User: The site on Cmr5, a type III-B CRISPR-associated protein from Thermoanaerobacteraceae, mixes aromatic and methionine side chains with charged ones on a mostly helical surface. How can a nanobody cover the greasy parts while accommodating the charges?

Target: MSDRESIKTTANDRAKFAYECVKKVCENQDEEFRKNYKSYSKKLMAMIKINGFGATLAFMKGSFQKKGGKAYKELYNNIDTWLKLRSCPVSSFYNNAEGRDMVEKVLSLESDSYRVITKEVMEFINWIRRFAEGMIMDD

Starting nanobody: EVQLVESGGGLVQPGGSLTLSCAASGFTSSNYDKAWYRQAPGKKRELVAYILPDGIAYYMKSVKGRFTISRDNAKNSVYLQMNSLRAEDTAVYYCAAVDNEIIKKYWGQGTLVTVSS

Co-folded model of the target and the binder:
């Protein structure tokens, strides 16, 4: 597989998984959950840029039991699952990280691995928010 | 101001074919996702097909293999080729575009497709 084809295949896999994540949300009958998922997916990009990935994950996890927490939990799990998949370019760093949970794993990373994983998550969340906007109806 | 105008709707017999077109204006780039939705009488609007700027496309299960979404970025246009039409495809079809920078969706006004004998 050429370098150009490998790069295109990785980008396609990221978008494809994001599409499947949002499609699952669209099939959920809970309108509030769908609206919150869409809204929160847009906010995550800014939160990561401003507060950092680790702090954003801690905030999301702290919100699981609050109003709207199901949508934060879904987004959290979408990110975790993507980072574990073989098609994710940083999965070896993530799967080998110490910790039982994503926030623990991310906080255990040395700075180079943390930076690379953060960049990958931002690429993935960008697809999530694009598909969420395009696919989730406001009504 | 962004505007989306659908055309190509009409009456067609079951098993027939129809091509919908959507012309966009007010866009300054081709960096938009495009999509077709439909709303059957008494039902909620639902996604039919979705296409990325590079042409990668996604389809709802019931239309996969029968419908093809395509785009012409030079003309800011998106198309839906509908083959093997069925009565349940009867709906108002809406064009949509998603701005990939600000993450905002824009709607067209819709075009009616009726599949009937």
């Amino acid at each position: 597989m050429s370098d150009r084809e490998s790069i295109k295949t990785t980008a396609n896999d990221r978008a494809k998984f994001a599409y499947e994540c949002v499609k699952k949300v669209c099939e959920n009958q809970d309108e509030e959950f769908r609206k919150n998922y869409k809204s929160y997916s847009k906010k995550l990009m800014a939160m990561i840029k401003i507060n950092g990935f680790g702090a954003t994950l801690a905030f999301m996890k702290g919100s699981f039991q609050k109003k709207g927490g199901k949508a934060y939990k879904e987004l959290y799990n979408n990110i975790d699952t993507w980072l574990k998949l073989r098609s994710c370019p940083v999965s070896s760093f993530y799967n080998n990280a110490e910790g039982r949970d994503m926030v623990e794993k991310v906080l255990s990373l040395e700075s180079d691995s943390y930076r690379v994983i953060t960049k990958e998550v931002m690429e993935f969340i960008n697809w999530i928010r694009r598909f969420a906007e395009g696919m989730i109806m406001d009504d | 101001e962004v505007q989306l105008v659908e055309s190509g709707g009409g009456l067609v017999q079951p098993g027939g074919s129809l091509t919908l077109s959507c012309a966009a204006s007010g866009f300054t780039s081709s960096n938009y996702d495009k999509a077709w939705y439909r709303q059957a009488p008494g039902k909620k609007r639902e996604l039919v097909a979705y296409i990325l700027p590079d042409g990668i496309a996604y389809y709802m299960k019931s239309v996969k293999g029968r419908f093809t979404i395509s785009r012409d970025n030079a003309k800011n246009s998106v198309y839906l080729q509908m083959n093997s039409l069925r009565a349940e495809d009867t709906a108002v079809y809406y064009c949509a575009a998603v701005d990939n920078e600000i993450i905002k969706k824009y709607w067209g006004q819709g075009t009616l497709v009726t599949v009937s004998s």

Expert: It has to balance the gain from burying nonpolar surface against the cost of taking water from polar groups. All structures and shifts in binding here are computed, with no measurement to confirm them. Numbering is sequential along each chain, not by an antibody scheme, and each mutant is compared with the parent, the best design so far.

User: What does Asn100Ala in CDR3 do?

Expert: It is predicted to be advantageous and is carried forward. Asparagine hydrogen-bonds to target Arg130 and rests against it, while alanine keeps only the packing. The bond may not repay the cost of desolvating the amide.

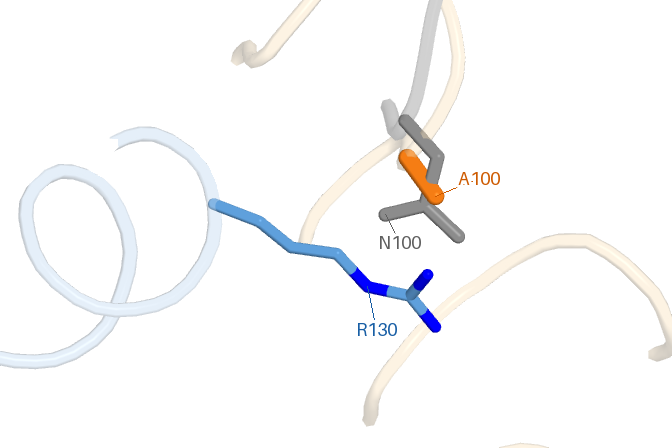
Asn100Ala beside target Arg130, with the old side chain gray, the new one orange and the target blue. Throughout, dashed lines are the polar contacts of just the one model drawn; some don't hold up in repeat predictions, and the text doesn't count them.

User: And Lys34Ala in CDR1?

Expert: The modelled interaction gets stronger, so the parent now carries Lys34Ala/Asn100Ala. Neither side chain touches the target consistently, and the contacts do not explain the gain.

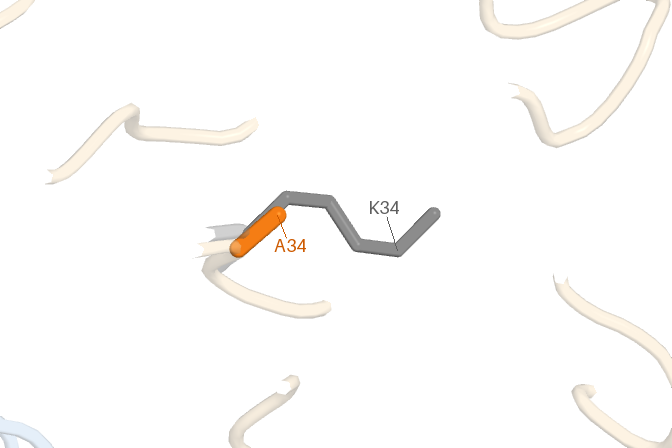
Lys34Ala, with no target residue near enough to draw.

User: How does Tyr58Leu in CDR2 fare?

Expert: It is predicted to be very damaging. Leucine still reaches target Tyr19 and Phe131, but a branched side chain probably fits these rings less well than a flat aromatic face.

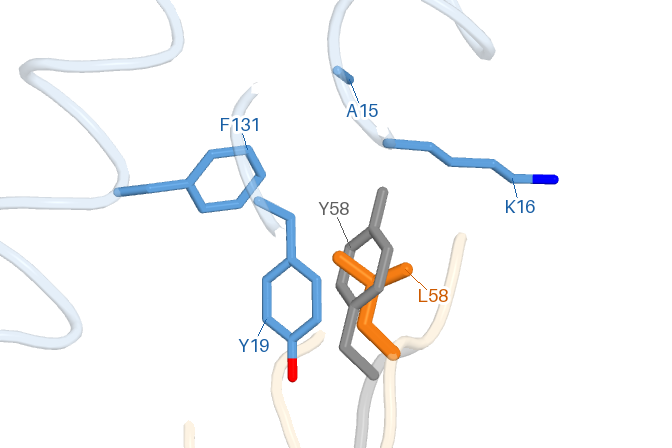
Tyr58Leu with target Ala15, Lys16, Tyr19 and Phe131.

User: What about Ala100Asp?

Expert: The modelled interaction gets much weaker. This is despite a salt bridge added to the packing on target Arg130, and a new contact between binder Tyr58 and target Lys16. Since alanine also beats asparagine, a polar group here may cost more to bury than it returns.

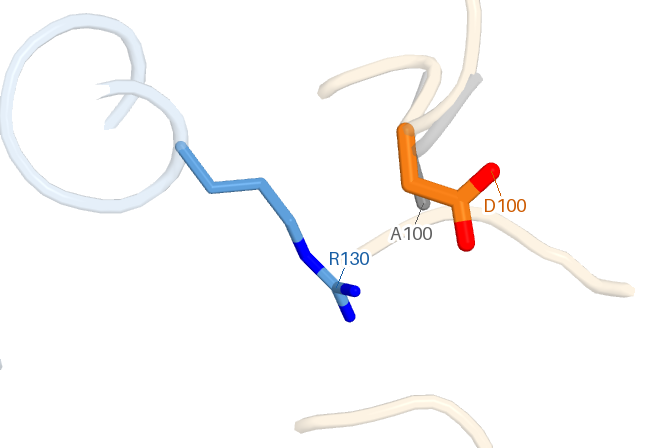
Ala100Asp beside target Arg130.

User: And Ile103Arg in CDR3?

Expert: This change is predicted to be severely damaging. Isoleucine lies against target Arg129, Arg130 and Glu133. Arginine gives up that packing and brings a positive charge near Arg129, which likely repels it. Binder Lys105 also loses packing and a backbone hydrogen bond with Glu133.

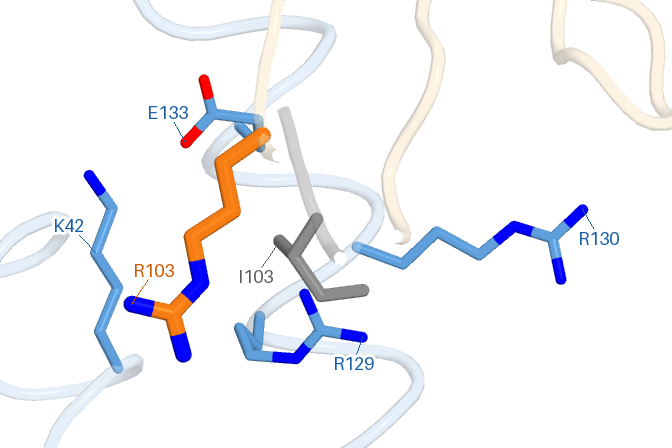
Ile103Arg with target Lys42, Arg129, Arg130 and Glu133.

User: What happens with Tyr50Phe in CDR2?

Expert: The modelled interaction gets weaker. The ring still covers target Phe131, Gly134 and Met135, but binder Asp33 stops packing against target Arg130. The hydroxyl may help to position nearby side chains.

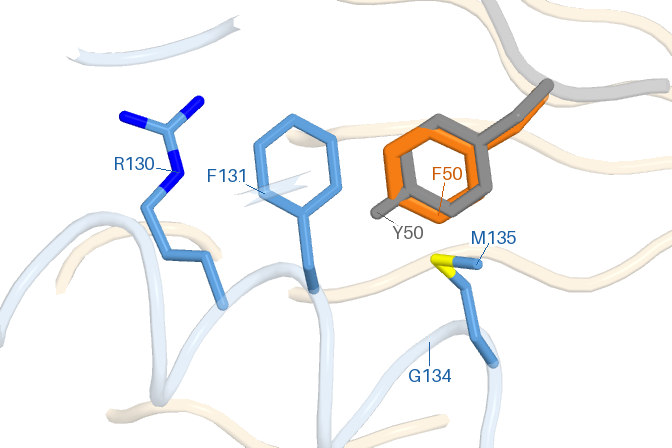
Tyr50Phe with target Arg130, Phe131, Gly134 and Met135.

User: And Tyr58Ala?

Expert: Predicted binding falls sharply. Alanine keeps the contact with target Tyr19 but loses Phe131, which again suggests that this position needs a broad ring.

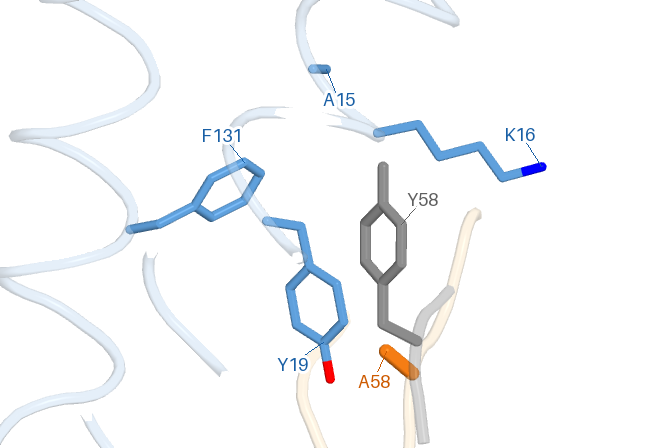
Tyr58Ala with target Ala15, Lys16, Tyr19 and Phe131.

User: What about Tyr58Trp?

Expert: It is predicted to be advantageous and joins the two alanines in the parent. Tryptophan retains target Tyr19 and Phe131 and also reaches Lys16. Binder Tyr50 now meets Tyr19, and binder Ile56 meets target Asn12. The wider packing seems to outweigh a lost hydrogen bond from binder Lys105 to the backbone of target Ile136.

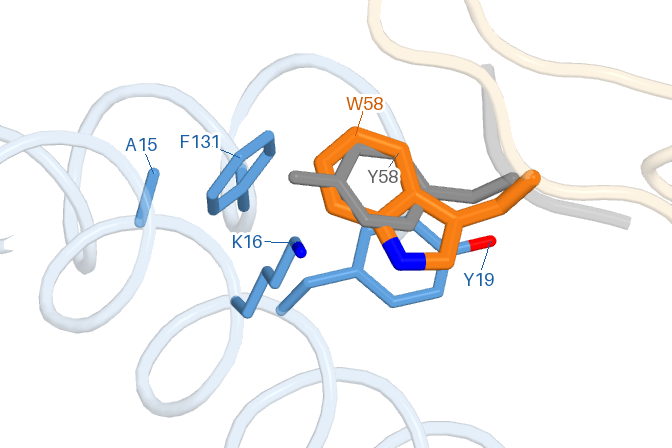
Tyr58Trp with target Ala15, Lys16, Tyr19 and Phe131.

User: What does Tyr50Phe do in this parent?

Expert: Here the modelled interaction gets much weaker. Binder Asp33 again loses its packing on target Arg130, and phenylalanine also lacks the contact Tyr50 has gained with target Tyr19. That may explain the larger penalty.

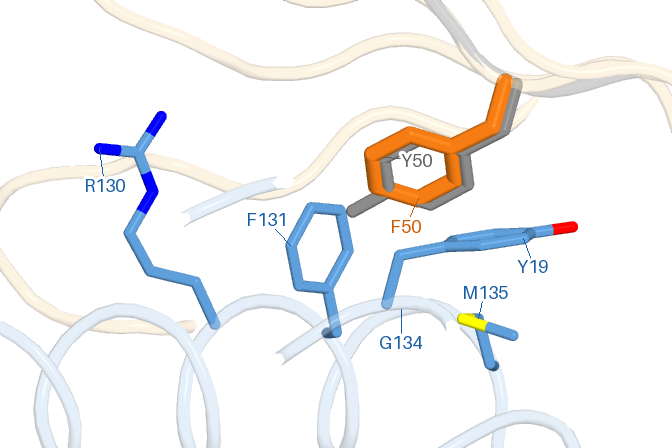
Tyr50Phe with target Tyr19, Arg130, Phe131, Gly134 and Met135.

User: How about Leu52Met in CDR2?

Expert: It is predicted to be highly damaging. Both side chains touch target Trp127 and Phe131, but binder Tyr50, Ile56 and Trp58 lose their contacts with target Tyr19, Asn12 and Lys16, respectively. Branched leucine may seat the loop better than flexible methionine.

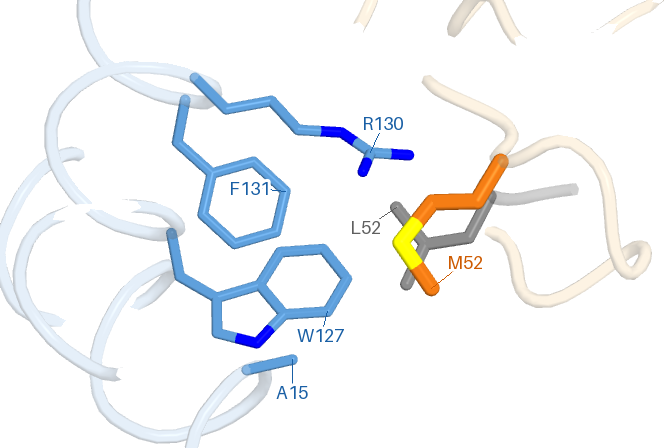
Leu52Met with target Ala15, Trp127, Arg130 and Phe131.

User: And Trp58Phe?

Expert: The modelled interaction weakens. Phenylalanine still touches target Lys16, Tyr19 and Phe131, but binder Tyr50 parts from Tyr19. The larger indole probably fills this region more completely.

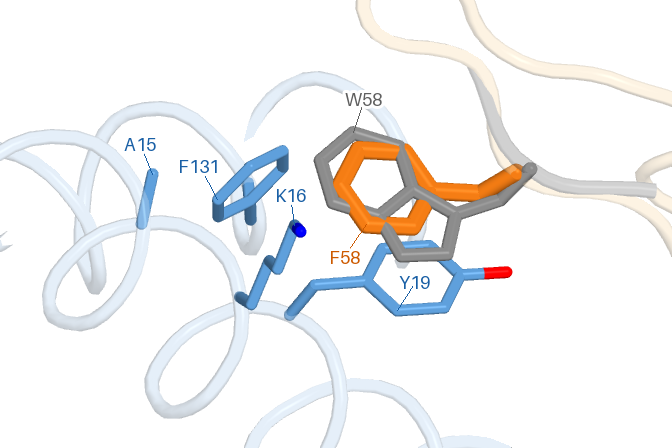
Trp58Phe with target Ala15, Lys16, Tyr19 and Phe131.

User: What does Val98Glu in CDR3 do?

Expert: It is predicted to be very damaging. Valine sits against target Glu133, so glutamate would plausibly bring two negative charges together. The mutant cannot be placed reliably on the target, leaving its contacts unknown.

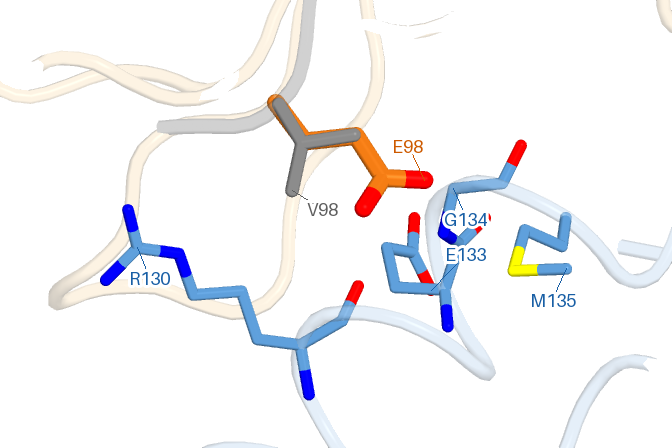
Val98Glu laid onto the parent's pose, with target Arg130, Glu133, Gly134 and Met135.

User: And Ile103Ala?

Expert: The modelled interaction gets weaker. Alanine keeps target Arg129 and Arg130 but loses Glu133, and binder Asp33 no longer packs against Arg130. A new backbone hydrogen bond from binder Glu101 to Arg129 apparently cannot replace the nonpolar bulk.

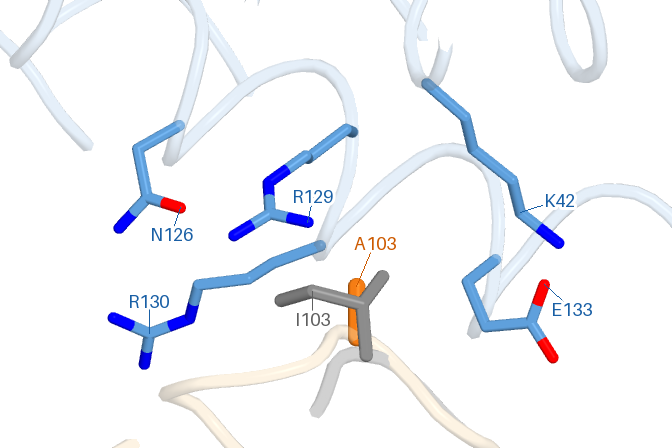
Ile103Ala with target Lys42, Asn126, Arg129, Arg130 and Glu133.

User: How does Asp33Asn in CDR1 fare?

Expert: This change is predicted to be severely damaging. Aspartate packs against target Arg130 and forms a salt bridge with it. Asparagine is similar in size but neutral, so the charge probably matters, although no dependable bound structure emerges for the mutant.

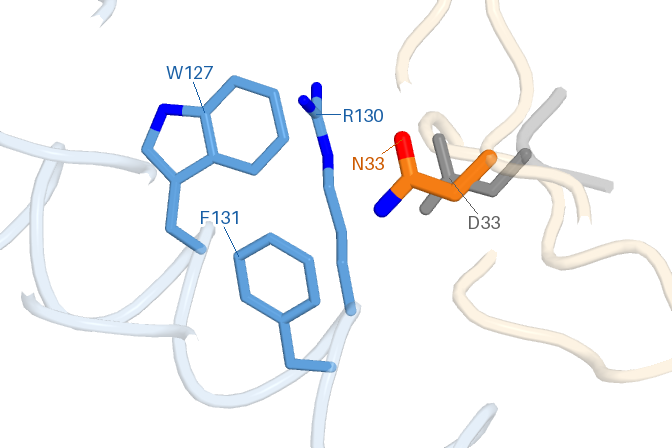
Asp33Asn with target Trp127, Arg130 and Phe131.

User: What about Asp54Ser in CDR2?

Expert: It is predicted to be tolerated, with binding about the same, and the parent keeps Asp54. Aspartate only grazes target Asn12 and serine has no lasting contact, so little seems to depend on either.

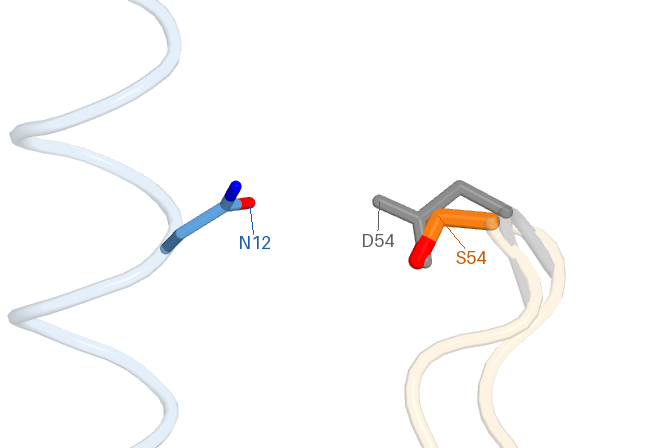
Asp54Ser near target Asn12.

User: And Tyr50Trp?

Expert: It is predicted to be damaging. Tryptophan keeps target Phe131, Gly134 and Met135 but loses Tyr19. Binder Trp58 gains target Ala15, while binder Asp33 loses its packing on target Arg130, as it does with Tyr50Phe. Tyrosine's particular shape and hydroxyl seem to suit this spot.

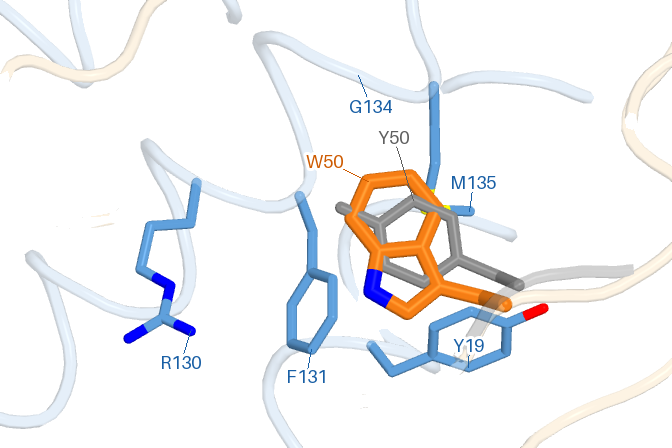
Tyr50Trp with target Tyr19, Arg130, Phe131, Gly134 and Met135.

User: Which design is best overall?

Expert: It is Lys34Ala/Tyr58Trp/Asn100Ala, which has a confidently modelled interface and is predicted to bind far better than the starting nanobody.

Final sequence: EVQLVESGGGLVQPGGSLTLSCAASGFTSSNYDAAWYRQAPGKKRELVAYILPDGIAWYMKSVKGRFTISRDNAKNSVYLQMNSLRAEDTAVYYCAAVDAEIIKKYWGQGTLVTVSS

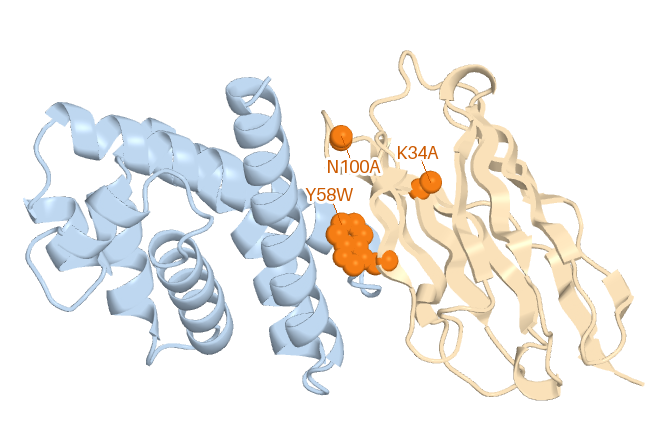
The final complex, with the target pale blue, the binder pale orange and the changed side chains as orange spheres.

User: What does this target want from a binder?

Expert: The predictions favor close packing by CDR2 around target Phe131, with tyrosine at binder position 50, leucine at 52 and a large aromatic at 58, where tryptophan does best. Around target Arg130 and Glu133, they favor a negative charge at binder position 33 and nonpolar CDR3 side chains: Val98, small Ala100 and bulkier Ile103. Alanine is also preferred to lysine at 34, for unclear reasons. In the model, binder framework residues Tyr37, Arg45 and Trp107 meet target Met137, and binder Leu47 meets target Met135, though no mutant tests them.

The predictions argue against putting like charges beside target Arg129 or Glu133, neutralizing binder Asp33, shrinking the ring at 58, or assuming that similar side chains are interchangeable at 50 and 52. They also disfavor asparagine and aspartate at 100, even though each offers target Arg130 an extra polar interaction.